Redesigning a minibinder against a LysR-type helix-turn-helix protein

The target is an HTH lysR-type domain-containing protein from Lachnospiraceae.

Target sequence: MKYDDMEVKISIRIFKGEKAFGPGIAELLENIDRDGSLHKAAKSMNIAYSKAWKILKESEKALGFELVLGKRGGVSGGGSLLSDEGREILLKYREFEKRVKYETEKIFNDIF

Starting binder: GPDGLFFEFLRGVDVDDMDPEAFDELYEEFEERAEELEANSSLSEEELRAEIKEIFVELMRKYFGLD

Computed backbone of the complex, before any changes:
Amino acid sequence: MKYDDMEVKISIRIFKGEKAFGPGIAELLENIDRDGSLHKAAKSMNIAYSKAWKILKESEKALGFELVLGKRGGVSGGGSLLSDEGREILLKYREFEKRVKYETEKIFNDIF
Amino acid sequence: GPDGLFFEFLRGVDVDDMDPEAFDELYEEFEERAEELEANSSLSEEELRAEIKEIFVELMRKYFGLD
């Protein structure tokens, strides 16, 4: 009918004074966790390294804790990994996002 | 590879508004020089890290005037 084939999409940004966490940093952290490297994560997202660094730096500044740490190892073994705090907030954000999206879809289908 | 060292070294630098093109060029030059040094060197891991740190400092000075 008039509203058939419509779908709702939302984007959730969490603020702690400044923007602290949202879709961009969440994806970046997931890619760092997968790839072990900020540079490789940036490439997989088709963004400049400097942009990835800025996204990370701004989120860490707003939150007041580090999300990503340097991975210790030799020259050939170094990289990046999520801090414990970074992994925790990422998991909480994705769970929150999942629950909000579910309810949003229910509300959308009820109204439209 | 050298990207882990780059990340570690970059955390020690306060650069507010980096030109994306210059920064990406810096990284590519860093990666190339660090890999070449590693491939052509018999240095210990600690010595190699120190030399790669010098490359980082040199490139930050070249592209952004930083130490």

All structures and binding outcomes here come from computational prediction, not measurement.

The first variant changes the binder's F to I at position 7. This edit is predicted to improve binding. From helix 1, F7 lies against the target's L38, W53, L56 and V68 through G70, while I7 settles for L38 and W53. Nearby, binder D3 gains hydrogen bonds to the backbone of target L38 and H39, so the smaller side chain may let the helix seat better. This variant becomes the incumbent, the design on which further edits are made.

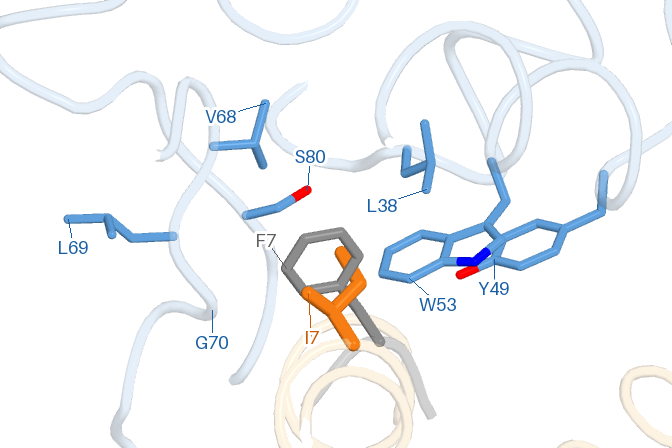
F to I at position 7 beside target L38, W53 and V68 through G70, with the old side chain gray, the new one orange and target residues blue. Dashes in these pictures mark polar contacts in a single prediction; a bond that most other predictions lack is treated as absent in the text.

With D to F at position 24, predicted binding is severely impaired. D24, in helix 2, hydrogen-bonds to target S50 and to the backbone of Y49 and S50, at the start of a target helix where a carboxylate is a natural partner. Phenylalanine cannot make those bonds, which probably explains why the binder no longer docks convincingly. The incumbent stays.

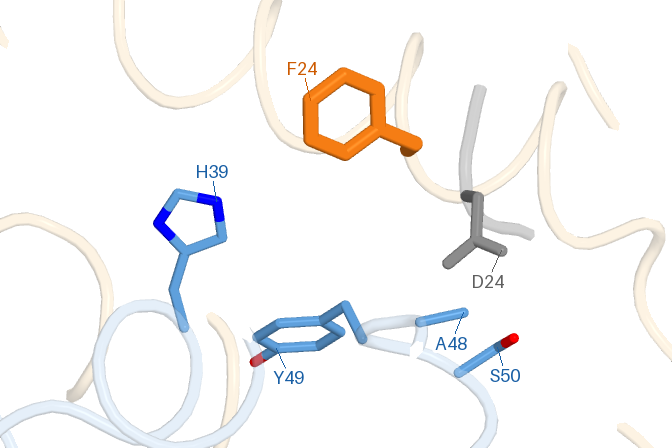
D to F at position 24, with target A48, Y49 and S50.

Where V to Q at position 15 joins D to V at position 24, modelled affinity falls sharply, again without a reliable placement. The edits disturb loop residue V15, which rests on target W53, and remove the D24 hydrogen bonds. The latter loss could be enough, so we learn little about glutamine. Both are dropped.

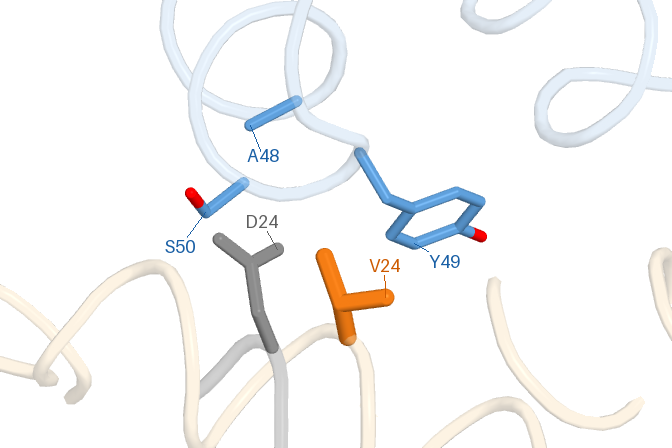
D to V at position 24, with target A48, Y49 and S50.

As a result of E to Y at position 8 and V to T at position 15, the binder gains a great deal of predicted affinity. Y8 trades a salt bridge with target R72 for packing along K71 and R72, whose long side chains suit a ring. T15 keeps valine's shape but adds a hydroxyl, turning a nonpolar contact with target W53 into a hydrogen bond. Either edit could be responsible, and both enter the incumbent.

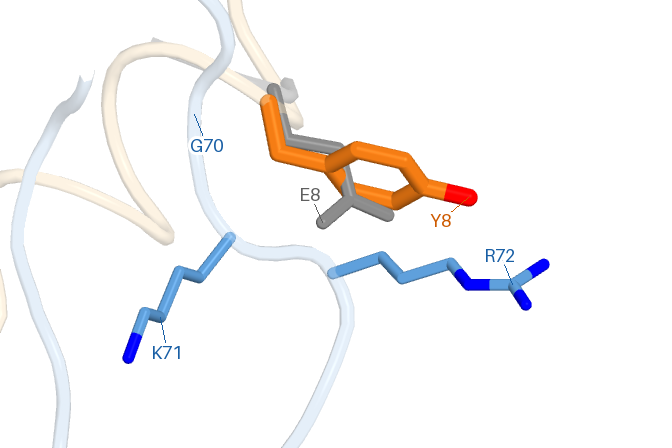
E to Y at position 8, with target G70, K71 and R72.

The next variant combines T to V at position 15, L to M at position 48 and I to Y at position 52. It is predicted to underperform the incumbent badly. V15 loses the hydrogen bond and only grazes target W53. In helix 3, M48 meets target V75 as leucine did, and Y52 brushes it where isoleucine had no lasting contact. The lost bond is a plausible cause, though tyrosine could also crowd the binder's core. None is kept.

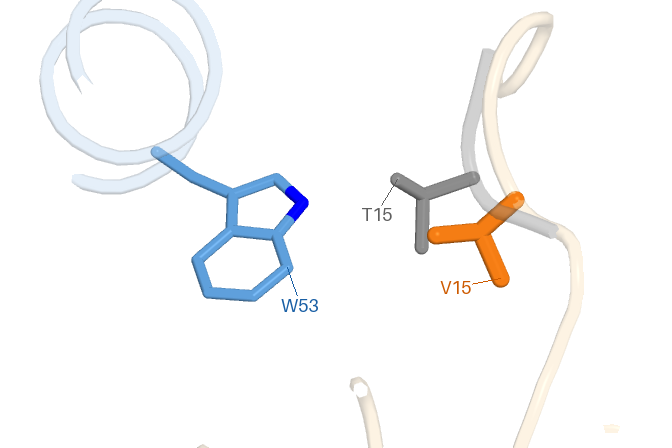
T to V at position 15, with target W53.

A variant with Y to E at position 8 and E to V at position 38 is expected to roughly match the incumbent's affinity. E8 finds no persistent partner, binder L5 and I7 lose touch with target R72 and G70 respectively, and position 38 shifts from target V75 to S76. Unless valine is compensating, the tyrosine is dispensable, which hints that T15 drove the earlier gain. The incumbent is unchanged.

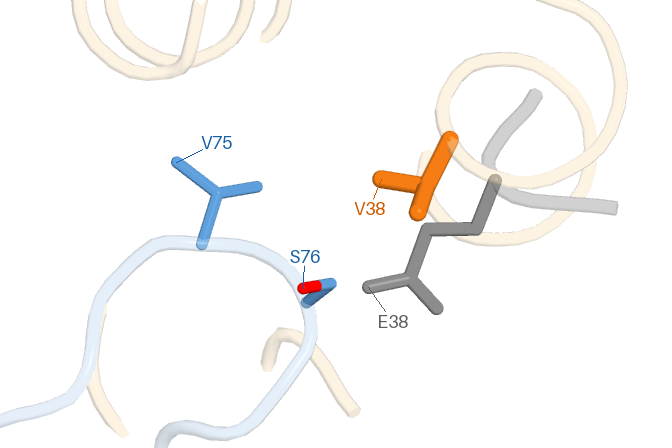
E to V at position 38, with target V75 and S76.

Introducing E to Y at position 31 has little effect on predicted binding. The ring leans on target H39, which glutamate scarcely reached, and binder Y27 gains a hydrogen bond to the same histidine. These added contacts bring no clear benefit, and the edit is left behind.

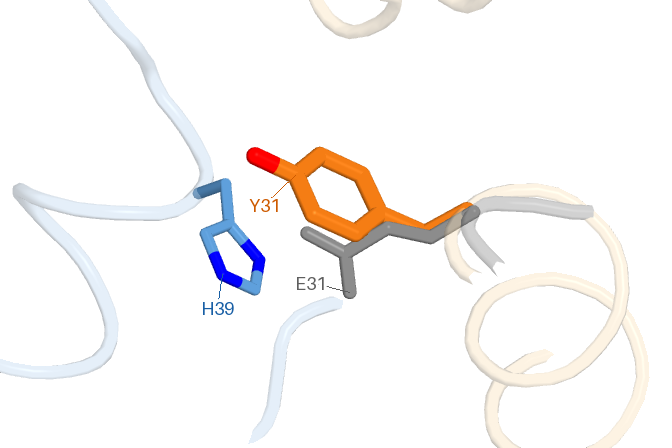
E to Y at position 31, with target H39.

Under Y to V at position 27 and R to Y at position 49, computed binding improves. V27 keeps its contact with target Y49 but releases H39, which binder E28 now hydrogen-bonds and E31 lies against. The binder's new Y49 still contacts target R72, though without arginine's hydrogen bond to its backbone. Binder L10 reaches target Y49, while D3 loses its bonds to the target backbone and R11 leaves W53. More room around H39 may help, as may removing a positive charge beside R72. Both edits carry forward.

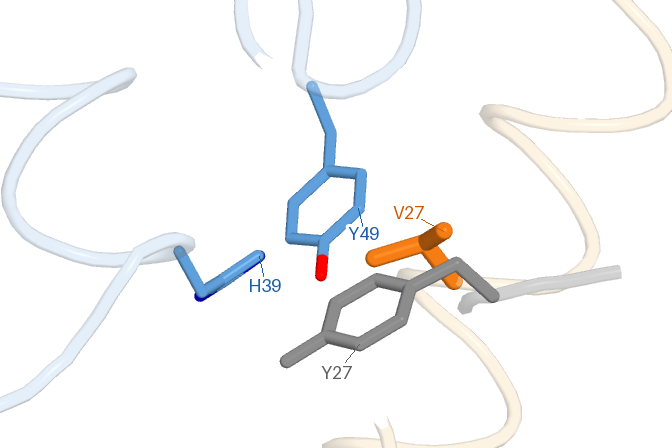
Y to V at position 27, with target H39 and Y49.

When D to S at position 3 is paired with R to F at position 11, predicted affinity drops steeply. S3 still hydrogen-bonds to target S37 and adds a bond to the L38 backbone. R11, however, forms salt bridges with target E60 and E66 and a hydrogen bond to the V68 backbone, whereas F11 merely skims E66. That makes position 11 the likelier culprit. The incumbent stands.

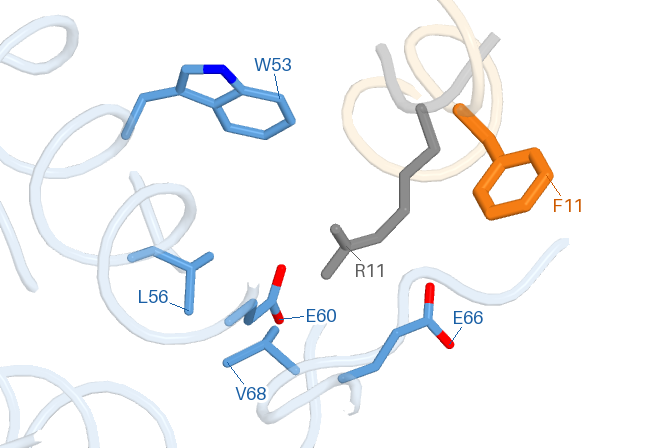
R to F at position 11, with target E60, E66 and V68.

With I to V at position 7 and R to F at position 11, much of the modelled affinity is lost. V7 retains isoleucine's contacts with target L38, W53 and G70. F11 lies against target E66 but cannot answer its charge, and the extra hydrogen bonds from binder D3 apparently do not make up for that. Neither edit is retained.

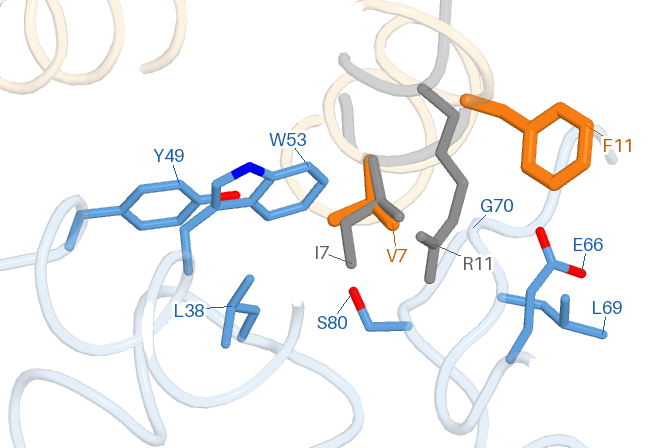
I to V at position 7 and R to F at position 11, with target L38, W53, E66 and G70.

The combination of L to D at position 5 and R to V at position 11 falls far below the incumbent in prediction, and is discarded. No trustworthy binding mode emerges. In the incumbent, L5 lies along target R72. Aspartate might seem a good partner for it, but offers little nonpolar surface, and valine forfeits the R11 salt bridges. The two effects cannot be separated.

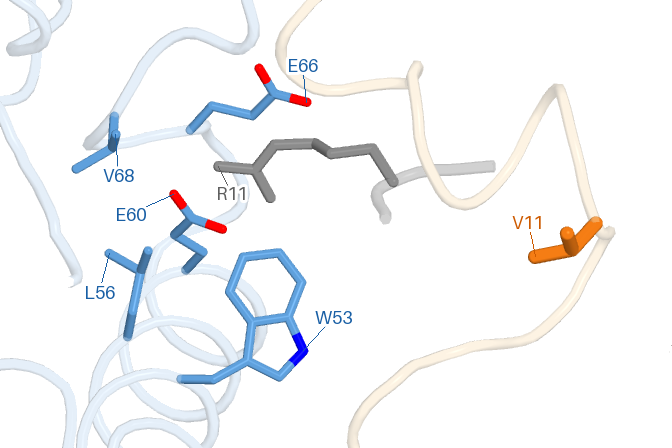
R to V at position 11, laid onto the earlier design's pose, with target E60, E66 and V68.

The variant with R to I at position 11 and E to R at position 31 is expected to bind far more weakly. I11 makes no sustained contact, while R31 rests on target H39 as glutamate did. Leaving target E60 and E66 without their cation again looks like the main cost. The incumbent holds.

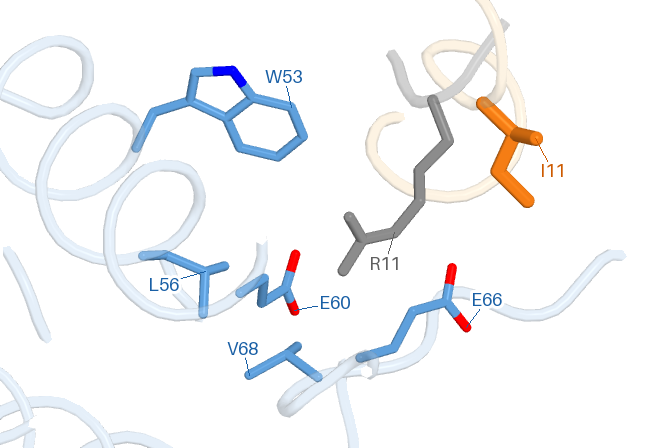
R to I at position 11, with target E60, E66 and V68.

Together, L to Q at position 10, R to H at position 11 and P to I at position 20 greatly impair predicted binding, leaving the placement uncertain. Glutamine puts a polar group where L10 meets target Y49 and W53, and histidine is shorter than arginine and mostly uncharged. P20 has only a glancing contact with target S50, so the first two edits are the more obvious suspects. All are set aside.

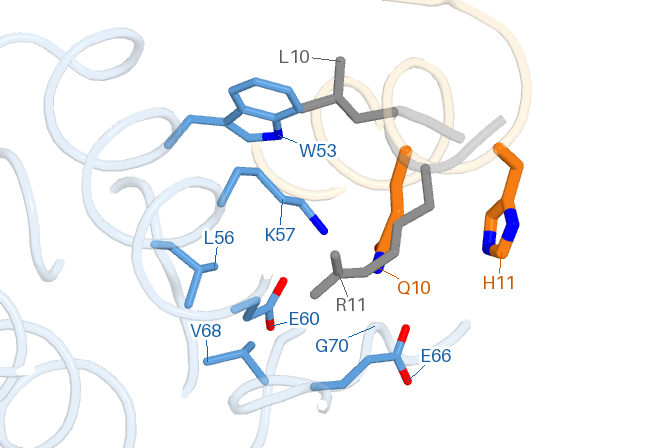
R to H at position 11 and L to Q at position 10, with target W53, E60, E66 and V68.

With G to V at position 1, G to Y at position 4 and L to Y at position 10, computed binding is much worse and no dependable complex forms. G1 sits at the edge of target V75, and G4 makes a backbone-to-backbone hydrogen bond with target K71, a close approach that may leave no room for a ring. Y10 could also crowd target Y49 and W53. The incumbent remains.

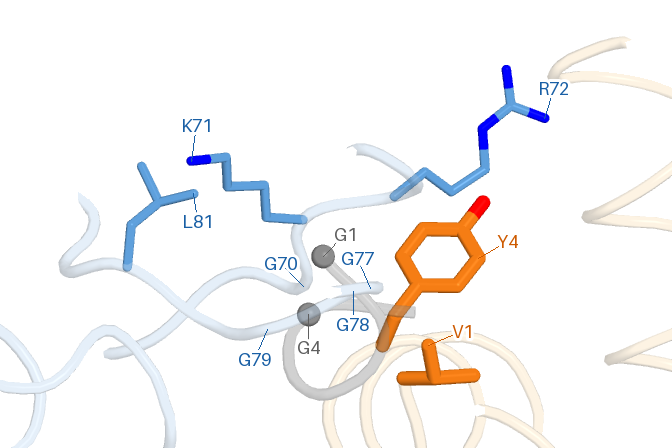
G to Y at position 4 and G to V at position 1, with the target loop including G70, K71, R72 and G77.

Where Y to E at position 8 accompanies D to E at position 16, modelled affinity is about preserved. E8 replaces packing against target G70 through R72 with a salt bridge to R72, and position 16 loses a faint contact with target K57. Binder G4 gives up its bond to target K71, while D3 regains its bonds to the L38 and H39 backbone. Position 8 seems to accept either chemistry, and the incumbent keeps Y8 and D16.

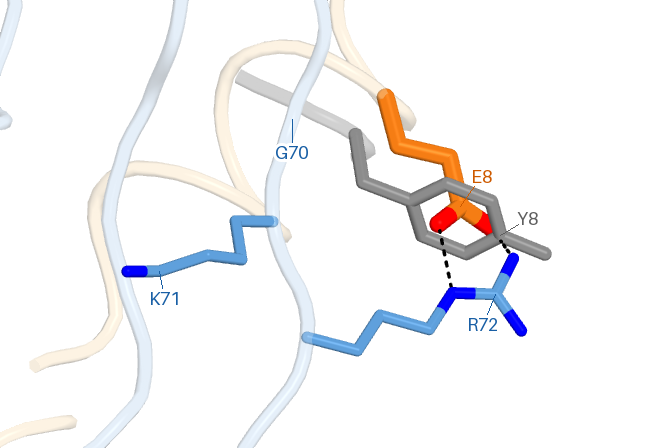
Y to E at position 8, with target G70, K71 and R72.

As a result of E to M at position 31, E to D at position 32 and E to V at position 38, predicted affinity rises. M31 keeps the contact with target H39, position 32 stays clear of the target, and V38 meets target S76 where glutamate only grazed V75. Binder E45 gains a hydrogen bond to S76, E28 closes on H39 and R11 returns to W53, although L10 leaves target Y49. Nonpolar side chains may fit these sites better, but no edit is isolated, and V38 brought no gain when paired with E8. All three are kept.

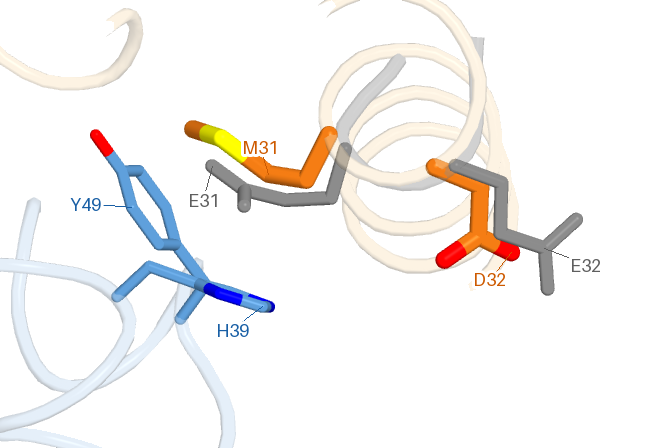
E to M at position 31 and E to D at position 32, with target H39 and Y49.

That variant is the best of the run, with a confidently modelled interface and far better predicted binding than the start. It carries I7, Y8, T15, V27, M31, D32, V38 and Y49.

Final binder: GPDGLFIYFLRGVDTDDMDPEAFDELVEEFMDRAEELVANSSLSEEELYAEIKEIFVELMRKYFGLD

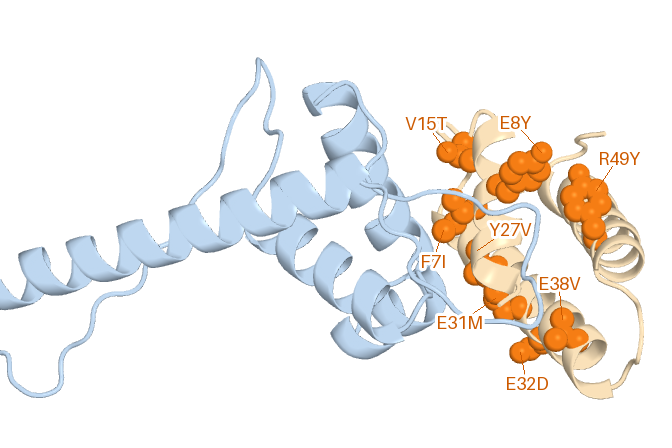
The final complex, with the target pale blue, the binder pale orange and side chains that differ from the start as orange spheres.

The predictions favor a binder with two polar anchors: aspartate at position 24 for the target's Y49 and S50, and arginine at position 11 for its E60, E66 and V68 backbone. Every variant replacing either fares much worse, though R11 is never changed alone. Between them, target L38, Y49 and W53 offer a nonpolar surface for binder F6, I7, L10 and F23, with isoleucine preferred to phenylalanine at position 7. A small hydrogen-bonding residue at position 15 appears to suit W53.

Around the edges, the best model has V27 against target Y49, E28 and M31 at target H39, V38 at target S76, and the binder's Y49 beside target R72. Position 8 tolerates tyrosine or glutamate. The changes to avoid are hydrophobic replacements for either anchor and, more tentatively, histidine at position 11, bulk at position 4, and glutamine or tyrosine at position 10.